The target is a bacterial DUF5615 domain-containing protein.

Target sequence: MRIILDNCTPAPLRRHLVGHEVTLAAQRGWAALSNGDLIKVAESEFDLLITCDRNLRYQQNLTGRTIAILELGVQQWPDLKPLAPMVAQAVDTISPGQYLIILERE

Starting antibody Fv, with each chain numbered sequentially: VH: QVQLVQSGAEVKKTGSSVKVSCKASGYNLAYYFMHWVRQAPGQALEWMGHFIPAVEKIKYNDKFKGRVTLTVDRSMSTAYMELSSLRSEDTAMYYCKTQLDNTDYWGQGTMVTVSS VL: DIVMTQSPDSLAVSLGERATINCKSSQSLYSKKQLLELLTWYQQKPGQPPKLLIYWADERASGVPDRFSGSGSGTDFTLTISSLQAEDVAVYYCQNSLGDPLTFGQGTKVEIK

This is the structural model for those sequences.
């Protein structure tokens, strides 16, 4: 999949997403965009957005979009690193237009 | 291939305006920030602002005190920078630039000379 | 504004020798969210626009030779040319890629000794 990480998602996560093409928002010059604007510019080029914004689904109209969204419940790499296998599995199974949330360790 | 081609050199008088064009090819300019950067002779680079058309977000460097206007004609694939109330210290090379593909792309530059 | 200060202002280096350019920012350029140093290096030759060399303090842009490397963190950054070539004669700029506005260092001129 073509995956974009927003500016709040820890960059080290990308090396745990083997078999995918991972882009950081900063690599496209999009680091300053709000999540709504990021989705709008990314949806034609990317299959999946990974974000740490916990309330994106309440803030944005996602009806009819084909880009999938994976929301992370943690923002800091030390907290995210133990979850990286779970994130990788969710990425491998997520479907177009799907919204998944990975919360804290459960 | 991504390419940015700017309009030609301009000679202007103080108090007038200049409008520099930047024609983009090889990508859809609507979805990426177009930055404008200038460089006075022998001086450092100076960021003027940026515009991303698809989401209509514009930001200006406050240093220019509202003298800069950035626009895009999406049908012509062309970005414009207009600088008003020209002063002699506005004499500089003006560049457009964009970022994608893990690099950036610059126009060739437009020399603007301001004299009284 | 984040002030970017380079040293030295000019540098003369023999062909094949190491050139080292320092850049200091008035504020940390570390992004806690991205775990990246948001510092960029540019090369500019006479009569040409700037060319991207290094982004995120230490990542080479596409097509940049291996003799260019970046290092540093926080407020202190270094560009190194391990073996200076004739085509490396240029002015080098560091740029803050974290803040608003984006700001550049004053430049360092590299010449053949």

All structures here are computed, and every statement about binding rests on a prediction for the interface rather than on a measurement.

The first variant combined H:I52Y and H:A54D (H: and L: mark the antibody's heavy and light chains, and target residues have no prefix), and it was a poorer predicted binder than the starting design. In CDR-H2, H:I52 had packed against L33, while H:A54 had only grazed K40. The variant could not be placed reliably on the target, so its contacts are unknown. Tyrosine may have been too bulky, or aspartate poorly accommodated despite the nearby lysine, but the two effects could not be separated.

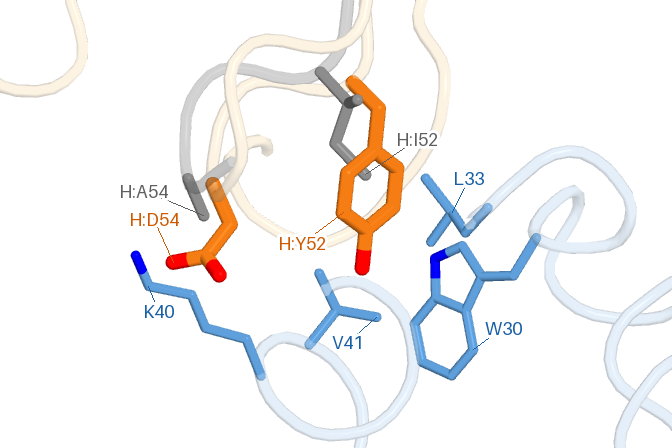
H:I52Y and H:A54D laid onto the earlier pose near W30, L33, K40 and V41, with old side chains in gray, new ones in orange and target residues in blue. In every panel, a dashed line is a polar contact in that particular model; only those that persist from model to model count as bonds in the text.

With H:Q99T, in CDR-H3, predicted affinity decreased. The glutamine had formed a hydrogen bond to the backbone of A26, in a target helix, and no dependable pose emerged without it. Threonine can also donate a hydrogen bond, but its hydroxyl lies much closer to the main chain and probably could not span the same distance.

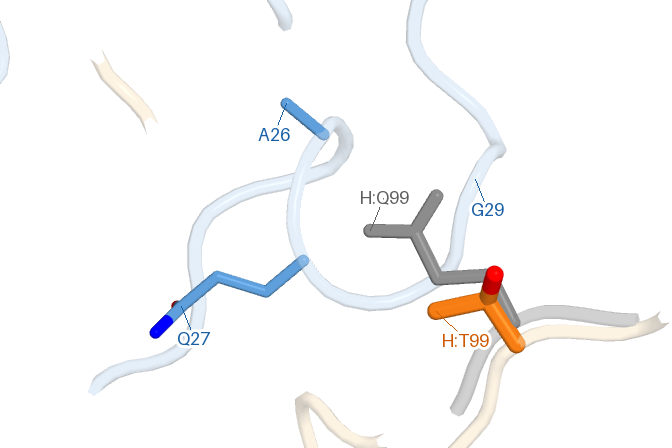
H:Q99T laid onto the earlier pose, beside A26, Q27 and G29.

H:Y32N also gave a poorer predicted binder. This CDR-H1 tyrosine had done two jobs, packing against R28 and W30 and forming a hydrogen bond to E45. The variant's position on the target was uncertain. Asparagine is polar but has neither the reach nor the flat aromatic face of tyrosine, which suits the broad surfaces of arginine and tryptophan.

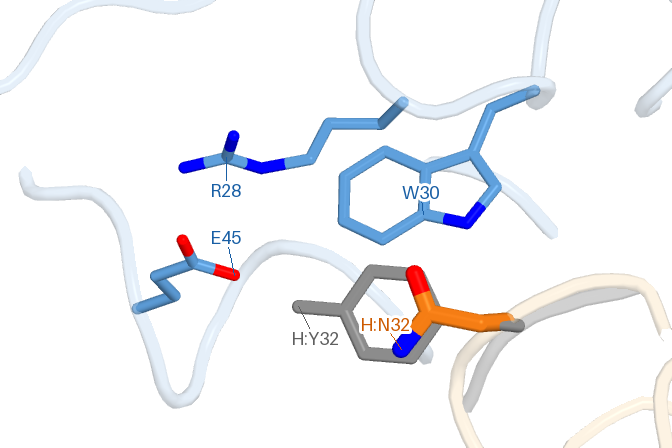
H:Y32N laid onto the earlier pose, with R28, W30 and E45.

Removing a CDR-H2 side chain through H:I52G decreased predicted affinity, and no convincing complex was obtained. Glycine offers nothing to replace the hydrophobic contact between isoleucine and L33, and it also makes the backbone more flexible. Either effect could have contributed.

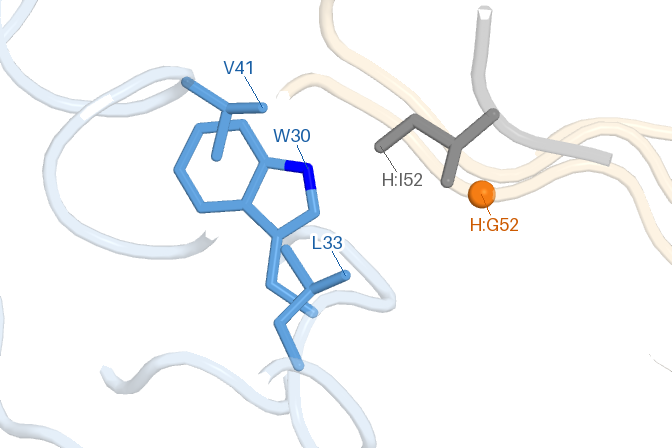
H:I52G laid onto the earlier pose, near W30, L33 and V41.

A variant carrying H:Y31R and H:D101S was a poorer predicted binder. H:Y31 had packed on V41 and made a backbone hydrogen bond to W30, while H:D101, in CDR-H3, had formed a salt bridge with R28. The new contacts could not be established. Serine cannot supply the negative charge for that bridge, and arginine may be a worse partner for valine than an aromatic ring, but neither mutation was tested alone.

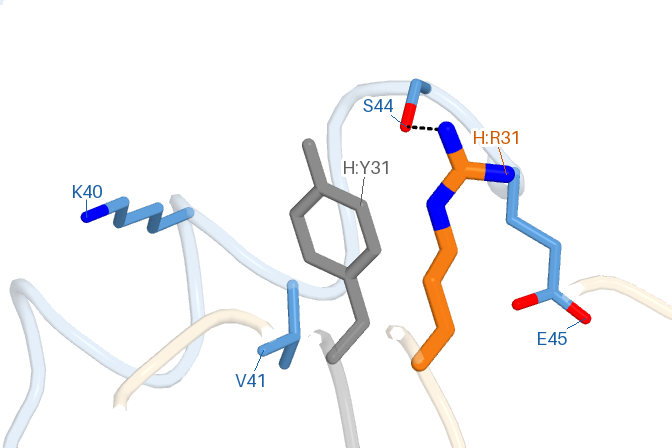
H:Y31R with K40, V41, S44 and E45.

When H:I52L was paired with L:K33N, predicted affinity decreased and the binding mode was left unresolved. The first mutation reshaped the side chain that had rested on L33. The second shortened and neutralized a CDR-L1 lysine that had only brushed the loop residues N7, C8 and P10. This variant alone could not show which mattered.

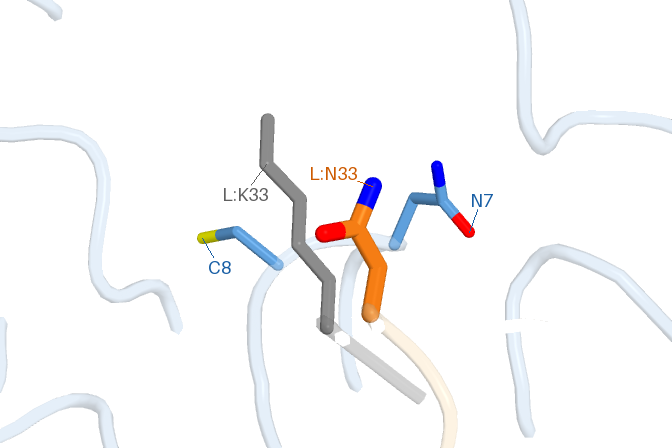
L:K33N beside N7 and C8.

H:I52L by itself made a poorer predicted binder, again without a reliable pose, so it could have accounted for the preceding result. Leucine has the same size and much the same hydrophobicity as isoleucine, but it branches one carbon farther from the backbone. Together with the glycine result, this suggested that the site beside L33 depends on side-chain shape as well as on a nonpolar surface.

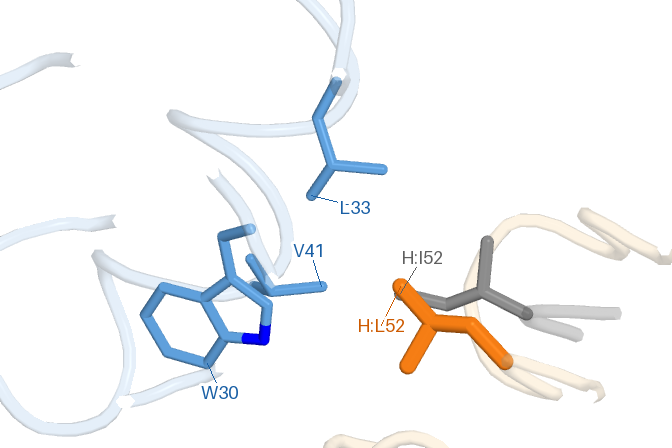
H:I52L with W30, L33 and V41.

Combining H:Y32R with L:L35S decreased predicted affinity. The tyrosine had lain against R28 and W30 and bonded to E45, and the CDR-L1 leucine had packed on P12 and W77. The model offered no trustworthy arrangement for the variant. Arginine might have been repelled by R28, and serine would cover little of the proline and tryptophan rings, though the share of each mutation remained unknown.

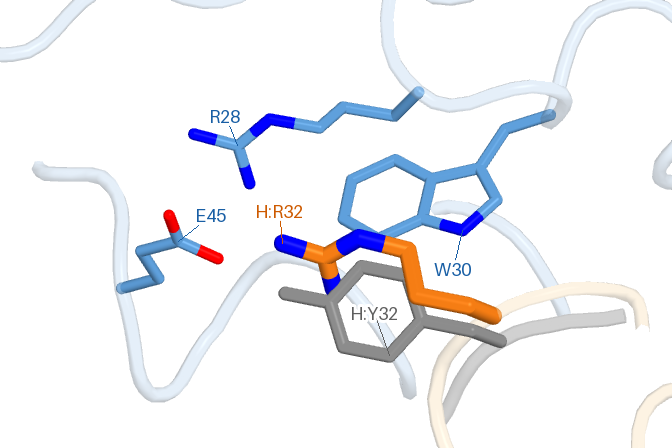
H:Y32R with R28, W30 and E45.

H:N102R, in CDR-H3, produced a poorer predicted binder. Asparagine had both packed against Q27 and formed a hydrogen bond with it, whereas the arginine variant had no well-defined pose. A long, positively charged side chain may fit badly where a compact amide had sat close to the target helix.

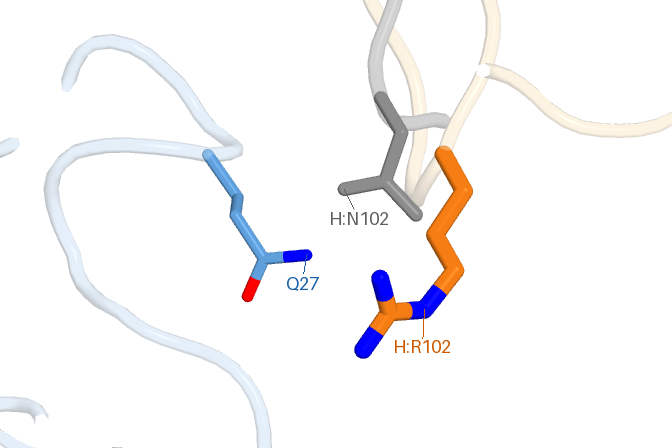
H:N102R beside Q27.

With H:L100I, predicted affinity increased, and this variant became the best design so far. The CDR-H3 residue itself made only slight contact with Q27 and R28, before and after. The differences lay around it: H:D101 and H:N102 each gained a backbone-to-backbone hydrogen bond with Q27, and H:D101 now packed on R28. The earlier hydrogen bonds from H:N102 to Q27 and from H:Y32 to E45 were lost. Isoleucine's branch next to the backbone may have favored a loop shape that meets the helix more closely.

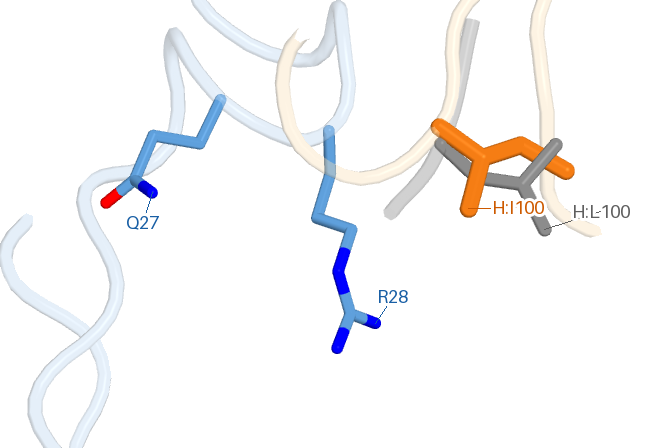
H:L100I with Q27 and R28.

Adding L:S31N and L:K33N to that design gave a better predicted binder, and both CDR-L1 mutations were carried forward. Position L:31 went from no steady contact to a light touch on N7. L:N33 kept the packing on C8 that the lysine made in the preceding design and added a hydrogen bond to Q75, a natural pairing of two amides. Nearby, L:Q34 gained a backbone-to-backbone hydrogen bond with A11 and L:L36 packed on the same residue, while L:L35 lost contact with P10 and L:W56 with A26. The bond to Q75 is a plausible contributor, but the gain can be credited only to the pair.

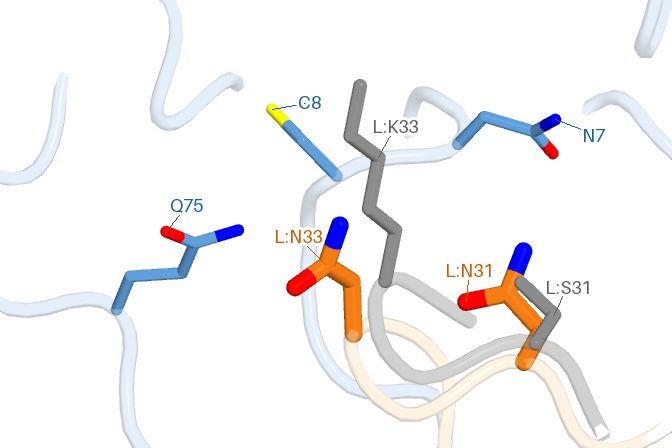
L:K33N and L:S31N with N7, C8 and Q75.

Predicted affinity decreased sharply with H:N102Y. In the best design so far, the asparagine packed on Q27 and their backbones were hydrogen bonded, but the tyrosine variant could not be positioned with any certainty. As with arginine, a large side chain may have prevented the close approach that such a bond requires.

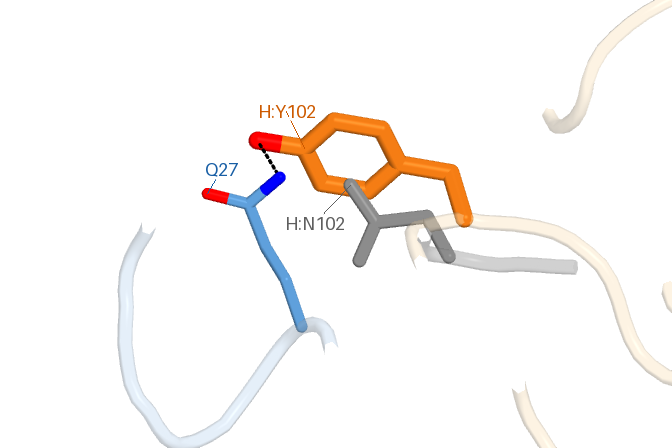
H:N102Y beside Q27.

The more conservative H:N102D was also a poorer predicted binder. Aspartate formed a hydrogen bond to Q27, but the backbone-to-backbone bond and the packing there disappeared. H:D101 also stopped packing on R28, although H:F33 gained contact with G29. Since aspartate is about the size of asparagine, bulk could not explain all three results at this position. The site appeared to prefer a side chain that is both compact and neutral.

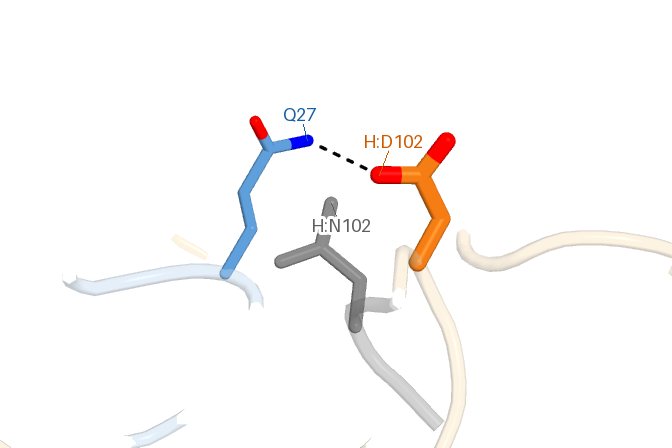
H:N102D beside Q27.

Shortening a CDR-L1 side chain with L:Q34S increased predicted affinity, giving a new best design so far. The glutamine had packed on N7 and formed a hydrogen bond to it. Serine gave up both contacts but retained the backbone-to-backbone bond with A11, while L:L35 recovered its packing on P10 and L:W56, in CDR-L2, its packing on A26. The smaller residue may have let the light chain settle more snugly, outweighing the direct contacts it lost.

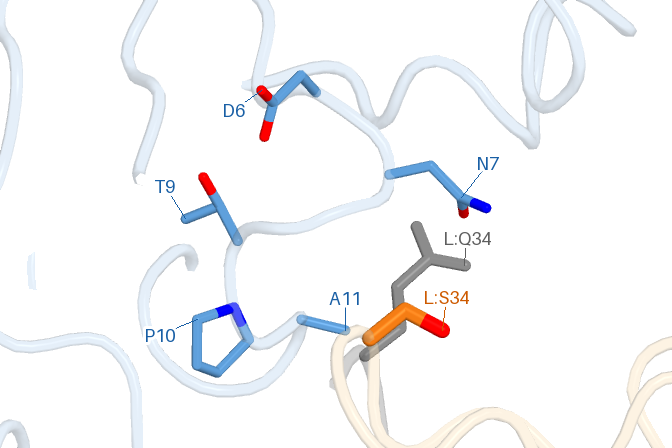
L:Q34S with D6, N7, T9, P10 and A11.

At the next position, L:L35F made a poorer predicted binder. Leucine had packed against P10, P12 and W77. Phenylalanine kept the latter two but lost P10, and L:L36 no longer packed on A11. Aromatic rings often pair well with proline and tryptophan, but here the larger, flatter side chain seemed to fit less well and to disturb its neighbor.

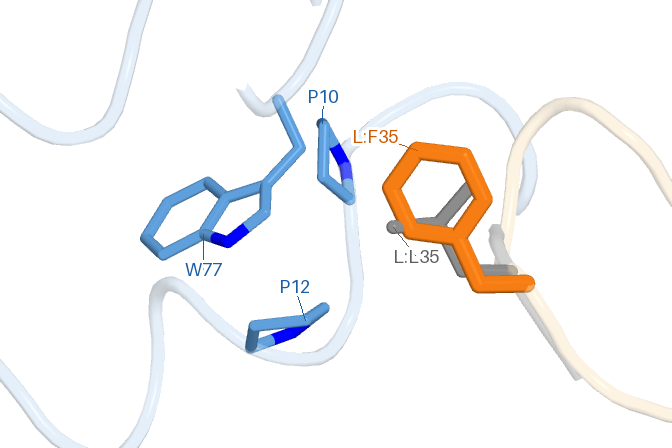
L:L35F with P10, P12 and W77.

H:I100E caused a large decrease in predicted affinity and left no credible pose. The isoleucine had hardly touched Q27 and R28, so lost target contacts do not explain the size of the effect. Although glutamate might have been expected to attract R28, the results at this position suggested that a branched, nonpolar residue serves better, perhaps by supporting the shape of CDR-H3.

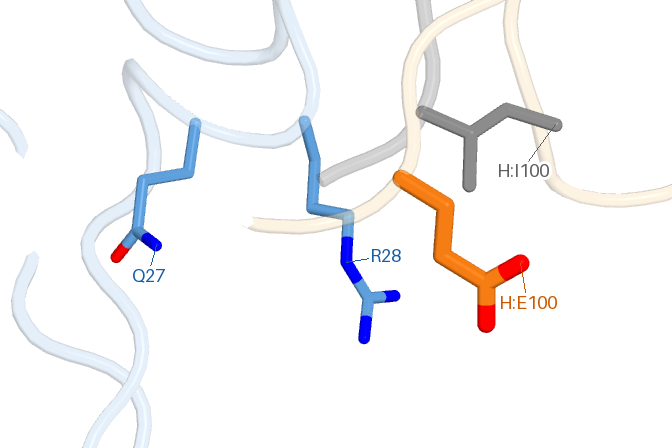
H:I100E with Q27 and R28.

L:L38F yielded a far better predicted binder and was kept. This CDR-L1 leucine had made no steady contact with the target, whereas phenylalanine packed against A26 and A31. L:S34 also gained packing and a hydrogen bond with N7. Alanines leave room for a large partner, and the ring probably filled a space over their methyl groups that leucine could not reach. The same substitution thus had opposite effects at L:35, where leucine was already well packed, and at L:38, where it was not.

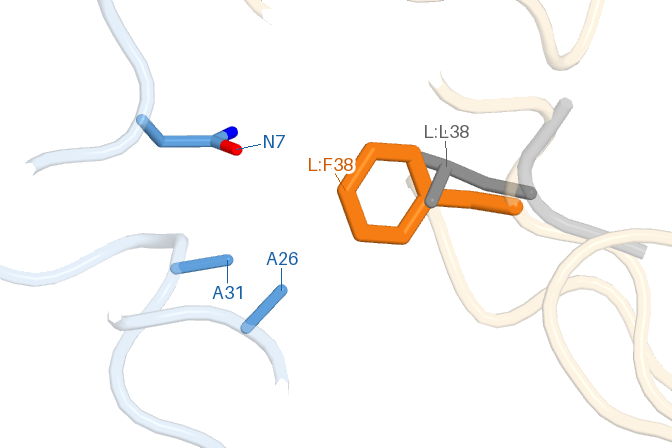
L:L38F with N7, A26 and A31.

That variant was the best overall. It carried H:L100I, L:S31N, L:K33N, L:Q34S and L:L38F, had a confidently modelled interface, and was a far better predicted binder than the starting design.

Final sequence: VH: QVQLVQSGAEVKKTGSSVKVSCKASGYNLAYYFMHWVRQAPGQALEWMGHFIPAVEKIKYNDKFKGRVTLTVDRSMSTAYMELSSLRSEDTAMYYCKTQIDNTDYWGQGTMVTVSS VL: DIVMTQSPDSLAVSLGERATINCKSSQSLYNKNSLLEFLTWYQQKPGQPPKLLIYWADERASGVPDRFSGSGSGTDFTLTISSLQAEDVAVYYCQNSLGDPLTFGQGTKVEIK

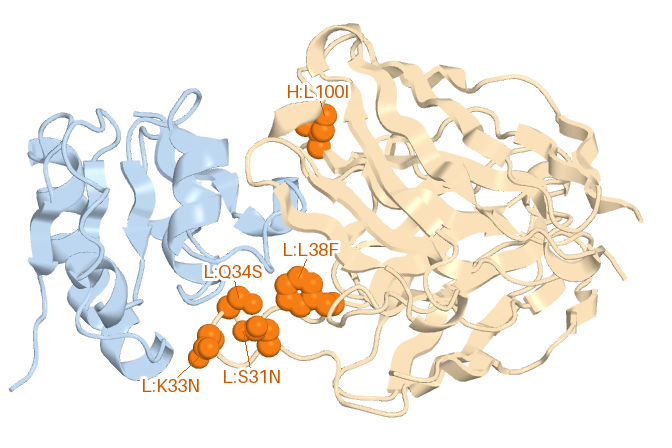
The whole final complex, with the target in pale blue, the binder in pale orange and the side chains that differ from the start as orange spheres.

Against this target, the predictions favor a close fit to the stretch from A26 to L33. On the heavy chain, that means glutamine at H:99 to reach the A26 backbone, isoleucine at H:100, and a compact, neutral asparagine at H:102 against Q27. They also favor tyrosine at H:32 against R28 and W30, and isoleucine at H:52 against L33. The final model retained the salt bridges from H:D101 to R28 and from H:K57 to D37, along with packing by H:Y31, H:F33 and H:V55, although none of these residues was tested individually.

On the light chain, the predictions favor an aromatic ring at L:38 over A26 and A31, with L:W56 also meeting A26, as well as L24 and Q27. Toward the target's N-terminal loop they favor short polar residues: serine at L:34 beside N7, and the asparagine pair at L:31 and L:33, the latter reaching Q75. Leucine suits L:35, against P12 and W77.

The changes they disfavor are bulk or charge at H:102, glutamate at H:100, shorter side chains at H:32 and H:99, removal or reshaping of the isoleucine at H:52, and phenylalanine at L:35. The predicted gains came from adjusting loop residues and filling unused space while preserving the core packing.